# Substitutions in a nanobody directed at a bacterial phosphatase-domain protein

The target was a bacterial protein containing a phosphotyrosine protein phosphatase I domain. The site spanned a helix, the neighbouring strand and the loops around them. No affinity was measured, and every structure and binding outcome described here is a computed prediction.

Target sequence: MKKILFVCSQNRLRSPTAEQVVASRPDLEVDSAGTNNEAENPLTSELVRWADVIVVMEKIHRRKVQQRFRSSLNGKRLNCLDIPDDYAFMVLALITPRHARLDRHLPIS

Starting binder, a nanobody (VHH) of 114 residues: QVQLVESGGGLVQAEGSLRLSCLVSGDISNYIYMGWYRQAPGKQREFVARITSGGTTAYADSVRGRFTISKDNSKKTLYLQMGSLQPEDTAVYYCRLRDEYNYWGQGTQVTVSS

The predicted pose of the binder on its target:
């Protein structure tokens, strides 16, 4: 089972769409974390080491992850969607097969 | 605020069965999934099983066919029925509820003797 970590400023996985996406990918273990100090699920070195693939929303998130977690990132796939962070609650909807940008960053099952 | 309390752990012989329970307190009207994770000594916490709020299940390959996750929303309780237990299933088992926040229980010890 591949482990996918989505990274944004705040961790927003609340939508009914997120439930549907998780239900449609039983082959993936999915989690999310935020880079802000007050994030609901803060990004940690443990989460970075847990992940097989890290998907960030914006280039600022990629830079924060690379700067803070460099030693934990060795051998990890780190992809940037380049999508505004205020759409973070839609992040799980973007792992469906029909979204071409996200599909290139997820393992084929 | 959501709180999770696991129970049902213990010592069982190989090939035996156990049923874990996780009582959830607080508001569960809007969660994505609940699940079970486990951590053996010296290992990272690993995924065991999850059930979405809509009832769709997923299992780790190591437990598929032996373990069954279920829930009872009226009792605010998550279950893990564990069958055909082996010594490698020995771990602390944690209940998780995922909504916008990430809630964990304190864990319950499962020990499988040979």
């Amino acid at each position: 089972m591949k482990k996918i970590l989505f990274v944004c400023s705040q961790n927003r996985l609340r939508s009914p769409t997120a439930e549907q996406v998780v239900a449609s990918r039983p082959d993936l273990e999915v989690d999310s974390a935020g880079t802000n100090n007050e994030a609901e699920n803060p990004l940690t070195s443990e989460l970075v080491r847990w992940a097989d693939v890290i998907v960030v929303m914006e280039k600022i998130h990629r830079r924060k992850v690379q700067q803070r977690f460099r030693s934990s990132l060795n051998g990890k796939r780190l992809n940037c969607l380049d999508i505004p962070d205020d759409y973070a609650f839609m992040v799980l909807a973007l792992i469906t097969p029909r979204h071409a940008r996200l599909d290139r960053h997820l393992p084929i099952s | 605020q959501v709180q999770l309390v696991e129970s049902g752990g213990g010592l069982v012989q190989a090939e035996g069965s156990l049923r874990l329970s996780c009582l959830v307190s607080g508001d569960i009207s809007n969660y994505i999934y609940m699940g079970w994770y486990r951590q053996a000594p010296g290992k990272q916490r690993e995924f065991v099983a999850r059930i979405t709020s809509g009832g769709t299940t997923a299992y780790a390959d190591s437990v598929r066919g032996r373990f069954t996750i279920s829930k009872d929303n009226s009792k605010k309780t998550l279950y893990l029925q564990m069958g055909s237990l082996q010594p490698e299933d020995t771990a602390v088992y944690y209940c998780r509820l995922r909504d916008e926040y990430n809630y964990w229980g304190q864990g319950t010890q499962v020990t499988v003797s040979s």

Residues are numbered sequentially along each chain, not by an antibody scheme. In the starting model, the binder's CDR1 and CDR2 lay along the target helix bearing E19, V22 and A23, while CDR3 reached target D31, S32, E40 and N41. All substitutions were in the binder, and each variant was built from and compared with the best design so far, called the current lead.

## 1. I32F

The I32F variant's predicted grip on the target was looser than before. In CDR1, I32 had nestled against target L13, A18 and E19, whereas the phenylalanine variant could not be placed reliably. The larger, rigid ring may not have fitted the space available in this orientation. The starting design remained the current lead.

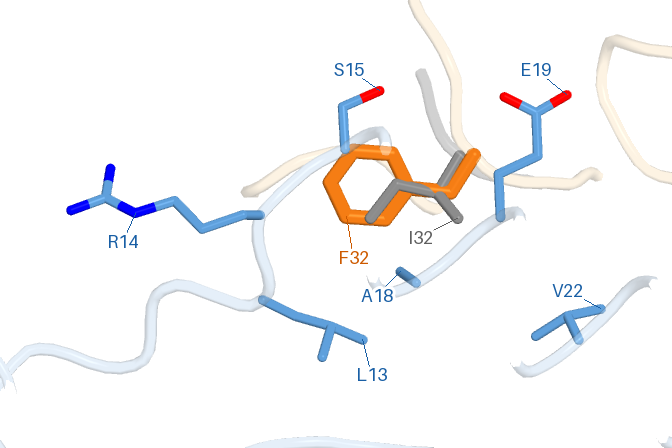
Binder I32F near target L13, A18 and E19, with the old side chain in gray, the new one in orange and target residues in blue. In every panel, a dashed line is a polar contact in that particular model; the text goes by what most predictions agree on, which may be fewer bonds.

## 2. T52I

On this prediction, T52I would make binding weaker. T52, in CDR2, had hydrogen-bonded to target E19 and touched V22 and A23, but the variant's binding mode was uncertain. Isoleucine keeps the branched shape of threonine while adding bulk and removing the hydroxyl, which plausibly left the target carboxylate short of a partner. T52 was retained.

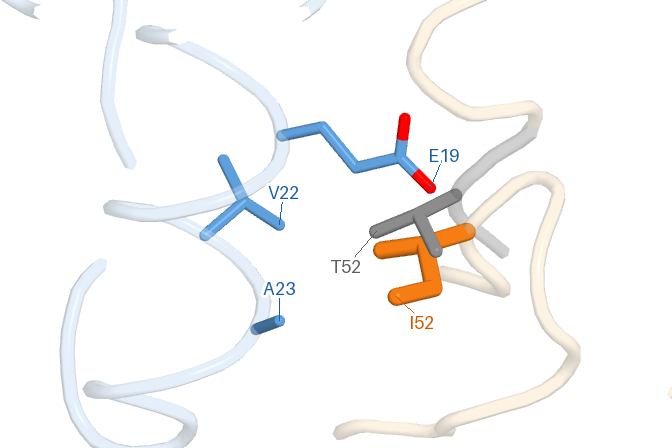
Binder T52I beside target E19, V22 and A23.

## 3. T56V and Y101R

Introduced together, T56V and Y101R gave an improved predicted affinity. In CDR2, V56 kept the threonine's contact with target A23, offering a wholly nonpolar surface to that methyl group. In CDR3, R101 lay against target E40 as the tyrosine had, and added a salt bridge to it. Charge pairing was a plausible source of the gain, but neither substitution was tested alone. Both were carried forward in the new current lead.

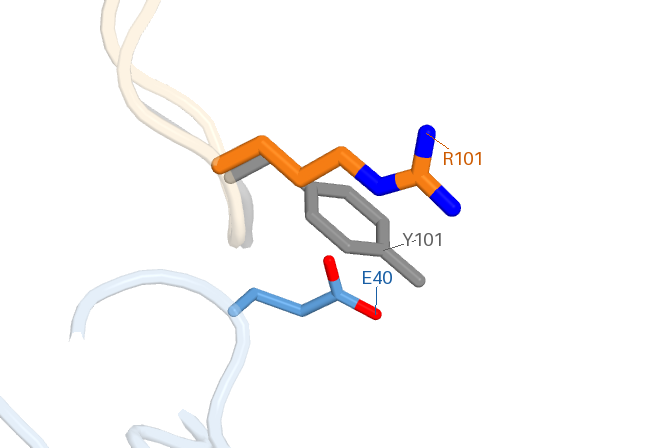
Binder Y101R next to target E40.

## 4. A58W

Set against the current lead, the A58W variant was predicted to bind far less well. The small CDR2 residue A58 had rested on target P26, in the loop after the helix. With tryptophan there, no dependable complex emerged, suggesting that this close approach left no room for an indole ring. Alanine was kept.

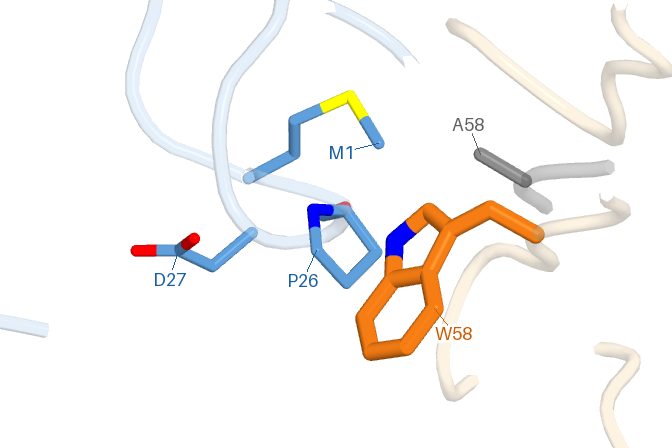
Binder A58W with target M1, P26 and D27.

## 5. T52S and G54H

The pairing of T52S and G54H was likely a major setback for binding. Both CDR2 residues had hydrogen-bonded to target E19, T52 through its side chain and G54 through its backbone, and the variant had no well-defined placement. Serine lacks a methyl group that may have helped contact target V22 and A23, while histidine could crowd or distort a glycine-containing turn. Their effects could not be separated, and neither was adopted.

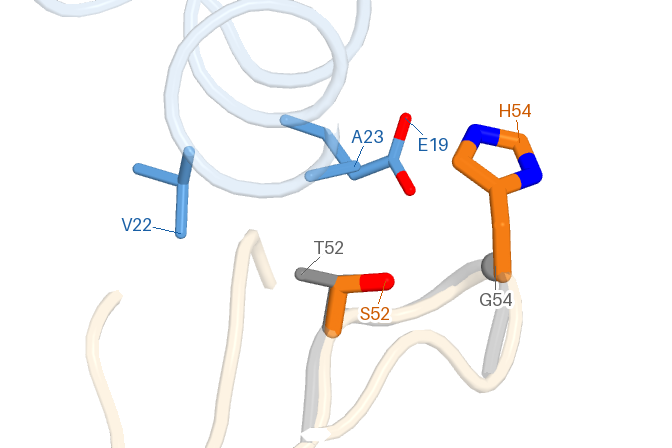
Binder T52S and G54H near target E19, V22 and A23, with the variant superimposed on the earlier design's pose.

## 6. Y33H

The Y33H variant's modelled hold on the target was much looser than before. The CDR1 tyrosine had covered target V22, and no trustworthy arrangement was found with histidine. A smaller, more polar ring would probably be a poorer partner for that hydrophobic side chain. The current lead was unchanged.

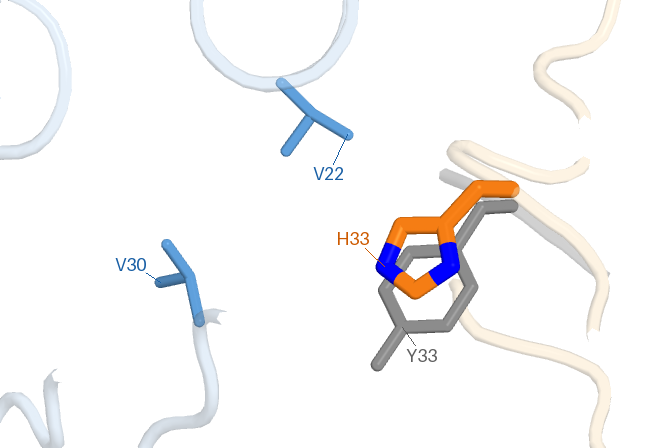
Binder Y33H with target V22 and V30.

## 7. R50T

According to the prediction, R50T would weaken binding greatly. R50, in CDR2, had leaned on target V22 and hydrogen-bonded to the backbone of target V22, R25 and L28. Carbonyl groups exposed at the end of a helix suit arginine's positively charged tip, which threonine is presumably too short to replace. The variant did not dock convincingly and was discarded.

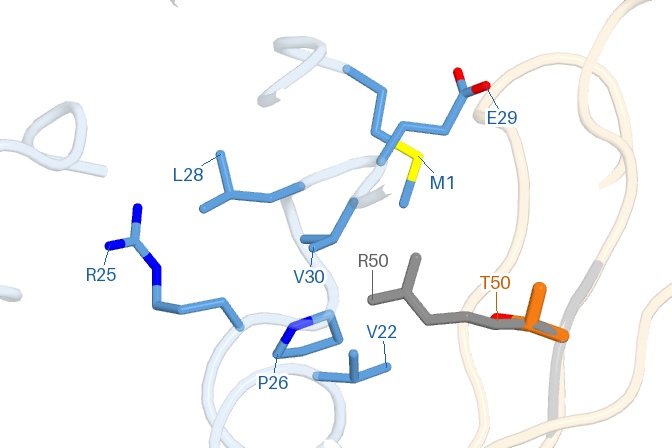
Binder R50T near target V22, R25 and L28, with the variant overlaid on the earlier design's pose.

## 8. Y33M

Introduced into the binder, Y33M compromised the predicted affinity. The tyrosine's contact with target V22 again gave way to an unresolved binding mode, although the penalty was smaller than with histidine. Methionine's nonpolar character may have compensated in part, but it lacks the broad ring and hydroxyl of tyrosine. Y33 stayed.

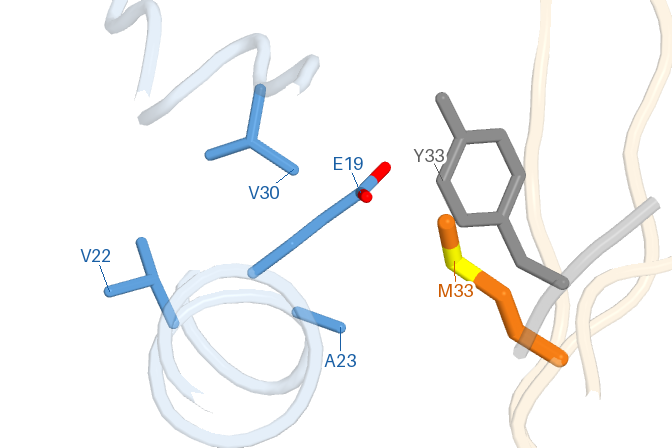
Binder Y33M among target E19, V22, A23 and V30.

## 9. S53D and Y59F

When the variant carrying S53D and Y59F was compared with the current lead, its predicted binding was essentially indistinguishable. Both CDR2 positions were peripheral: S53 had only grazed target E19, D53 made no lasting contact, and either ring at position 59 merely brushed target M1.

The binder nevertheless shifted. Its I32 moved from target A18 and E19 to P16 and Q20, and its Y33 exchanged contact with target V22 for a hydrogen bond to E19. These trades apparently balanced out, and neither substitution was kept.

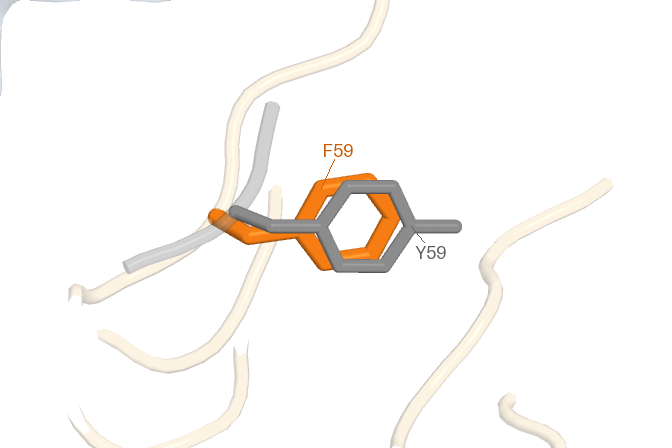
Binder Y59F, with no target residue close enough to be drawn.

## 10. R50Y

R50Y was likely a severe setback for binding. The arginine's hydrogen bonds to the backbone of target V22, R25 and L28 had no clear counterpart in the variant, whose position was ambiguous. Since long tyrosine fared badly just as short threonine had, size alone seemed insufficient, and arginine's charge and array of donors probably mattered. R50 was retained.

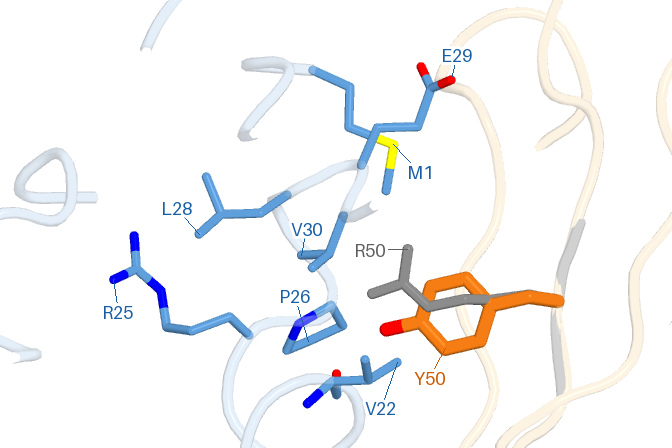
Binder R50Y near target V22, R25 and L28, with the variant superimposed on the earlier design's pose.

## 11. E100W

The E100W variant's predicted grip was far tighter than before. In the current lead, E100 of CDR3 had formed a salt bridge with target R14 and a backbone hydrogen bond to target N11. Tryptophan gave these up and settled against target P16 and Q20, where its flat ring could cover the nonpolar surface of proline.

The binder also moved. Its I32 left target A18 and E19 for Q20, and its Y33 left target V22 to lie against and hydrogen-bond with E19. A similar rearrangement in variant 9 had brought no benefit, which pointed to the tryptophan's own contacts as the source of the gain. This variant became the current lead.

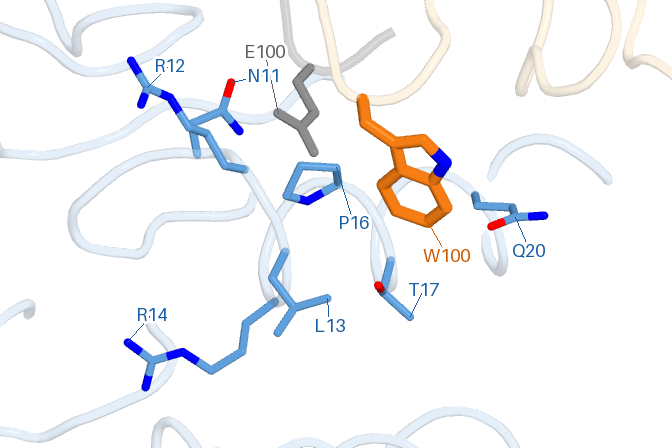
Binder E100W with target N11, R14, P16 and Q20.

## 12. R96I and N102H

On this prediction, R96I and N102H together would make binding much weaker. In CDR3, R96 had formed a salt bridge with target D31, while N102 had touched target E40 and hydrogen-bonded to it through the backbone. No credible complex was obtained for the variant. Removing the aspartate's charge partner was a plausible cause, but the histidine may also have contributed. Both were dropped.

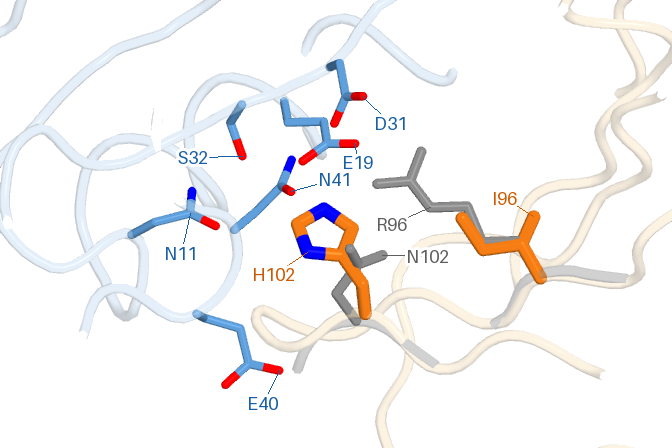
Binder R96I and N102H near target D31, E40 and N41, with the variant overlaid on the earlier design's pose.

## 13. R101V

Introducing R101V sharply reduced the computed affinity. R101 had lain along target E40, although without a salt bridge in this lead's model, and the valine variant could not be positioned with confidence. A short, neutral side chain probably lost both the reach and the general electrostatic attraction to the glutamate. Arginine remained.

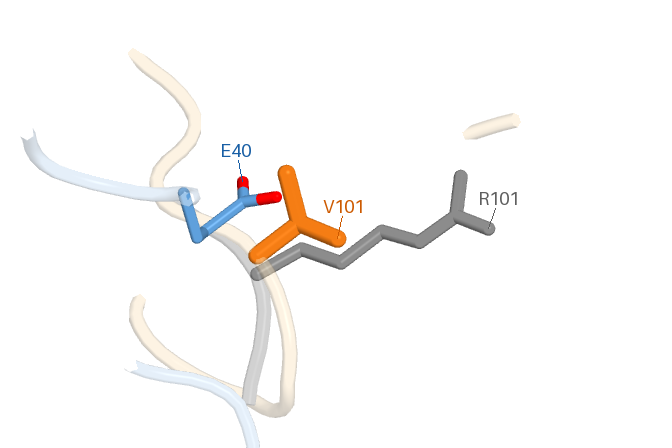
Binder R101V beside target E40, with the variant superimposed on the earlier design's pose.

## 14. I32F

Set against the current lead, the I32F variant was predicted to bind more strongly. I32 had touched target Q20, and F32 extended this contact to P16. Binder W100 in turn released target Q20 and gained L13.

The same substitution had been unfavorable in variant 1, when position 32 faced target L13, A18 and E19. The shift accompanying E100W had apparently given the ring a surface it could use. F32 was carried forward.

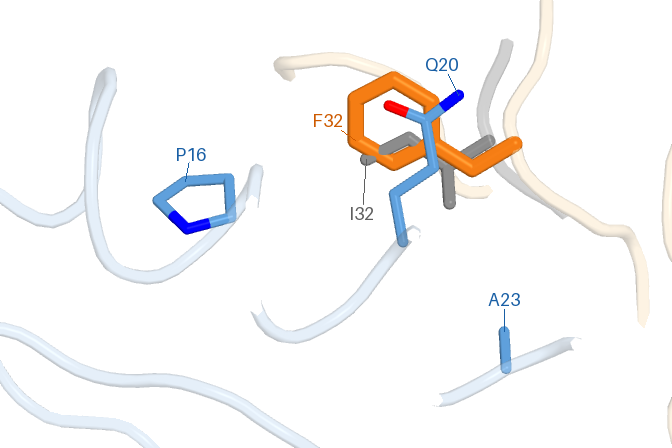
Binder I32F with target P16, Q20 and A23.

## 15. R101H

R101H was likely a large step backward for binding. In the current lead, R101 both lay against target E40 and formed a salt bridge with it, whereas H101 scarcely reached it. Histidine is shorter and mostly uncharged at neutral pH, so this result, like that for valine, suggested a preference for a long, positive side chain. It was not adopted.

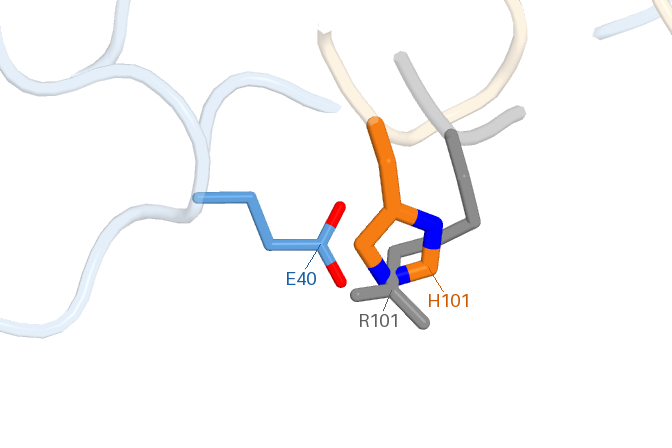
Binder R101H next to target E40.

## 16. R98V

The R98V variant's modelled grip was much looser than before. R98, in CDR3, had by now come to rest against target E19, forming a salt bridge with it and a hydrogen bond to target S32. Valine can make neither polar interaction, which probably explained why the variant found no stable placement. The current lead stood.

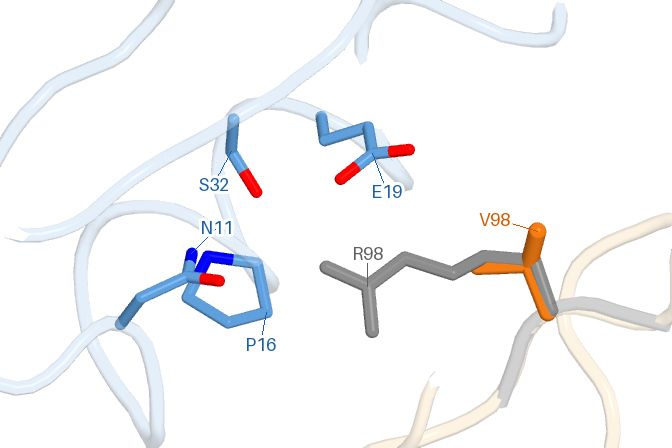
Binder R98V near target E19 and S32, with the variant overlaid on the earlier design's pose.

## 17. R98N

As modelled, R98N would make binding far weaker. The arginine's links to target E19 and S32 again gave way to an uncertain complex. Asparagine can donate hydrogen bonds but is short and neutral, so polarity alone appeared unable to bridge the target's helix and strand. R98 was kept.

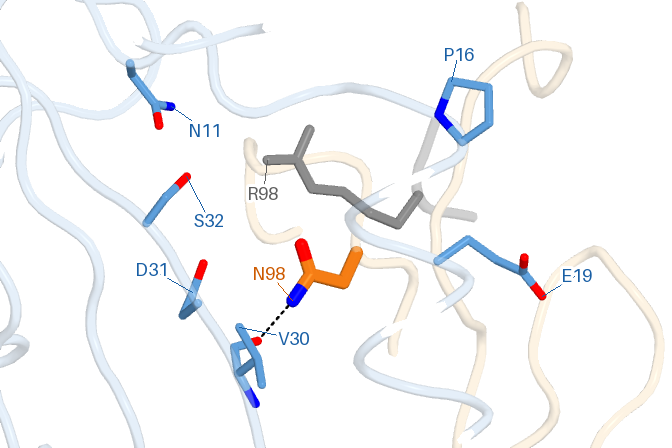
Binder R98N among target E19, D31 and S32.

## 18. Y33F and R98F

Introduced together, Y33F and R98F severely compromised the predicted affinity. Y33 had hydrogen-bonded to target E19 while touching A23, and R98 had joined target E19 to S32. The phenylalanines removed both the hydroxyl and the charge serving that glutamate, and the variant's orientation was unreliable. Because other replacements of R98 had been very damaging alone, the cost of Y33F remained unknown. Neither was retained.

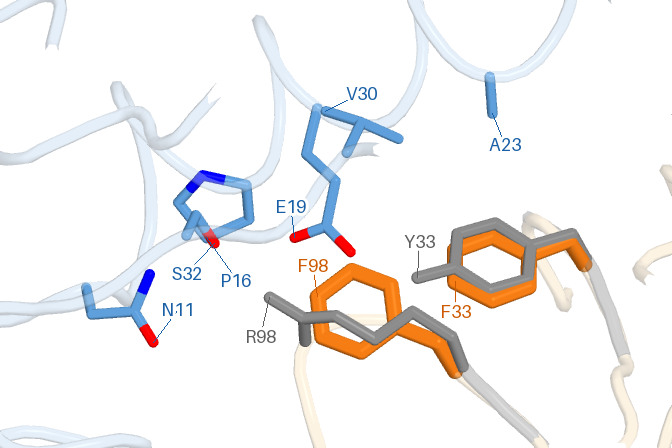
Binder Y33F and R98F near target E19, A23 and S32, with the variant superimposed on the earlier design's pose.

## The final design

The best design was variant 14, carrying I32F, T56V, E100W and Y101R. It was predicted to bind far better than the starting nanobody, and its interface was modelled with confidence.

Final sequence: QVQLVESGGGLVQAEGSLRLSCLVSGDISNYFYMGWYRQAPGKQREFVARITSGGVTAYADSVRGRFTISKDNSKKTLYLQMGSLQPEDTAVYYCRLRDWRNYWGQGTQVTVSS

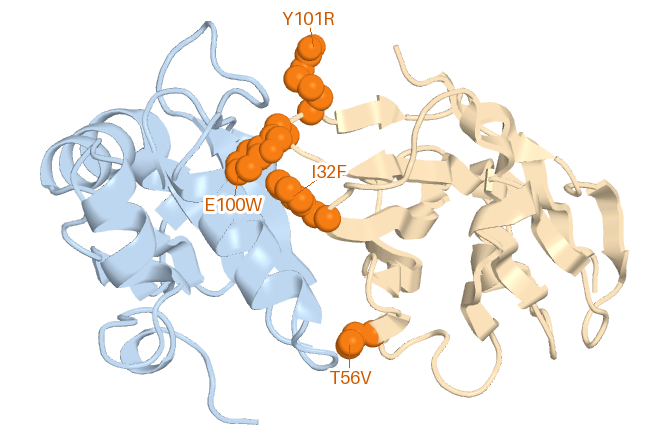
The final complex, with the target in pale blue, the binder in pale orange and side chains that differ from the start as orange spheres.

## What the predictions favor

The predictions favored arginines facing the target's acidic residues. In the final model, binder R96 paired with target E19 and D31, R98 with target E19 and S32, and R101 with target E40, though R96 was never varied alone. Binder R50 engaged the backbone of target A23, R25 and L28, and binder Y33 offered its hydroxyl to target E19.

Large aromatic side chains were favored around target L13, P16 and Q20, with tryptophan at binder position 100 and, in the shifted orientation, phenylalanine at 32. Compact residues suited CDR2, where T52, V56 and A58 met target A23, S24 and P26, respectively. Binder positions 53 and 59 appeared to contribute little.

The predictions argued against replacing the interface arginines with neutral residues, exchanging binder Y33 for histidine or methionine, and adding bulk at binder positions 52 or 58. They also showed that a salt bridge could be worth trading for aromatic contact, and that a rejected substitution could merit another test once the binder had moved.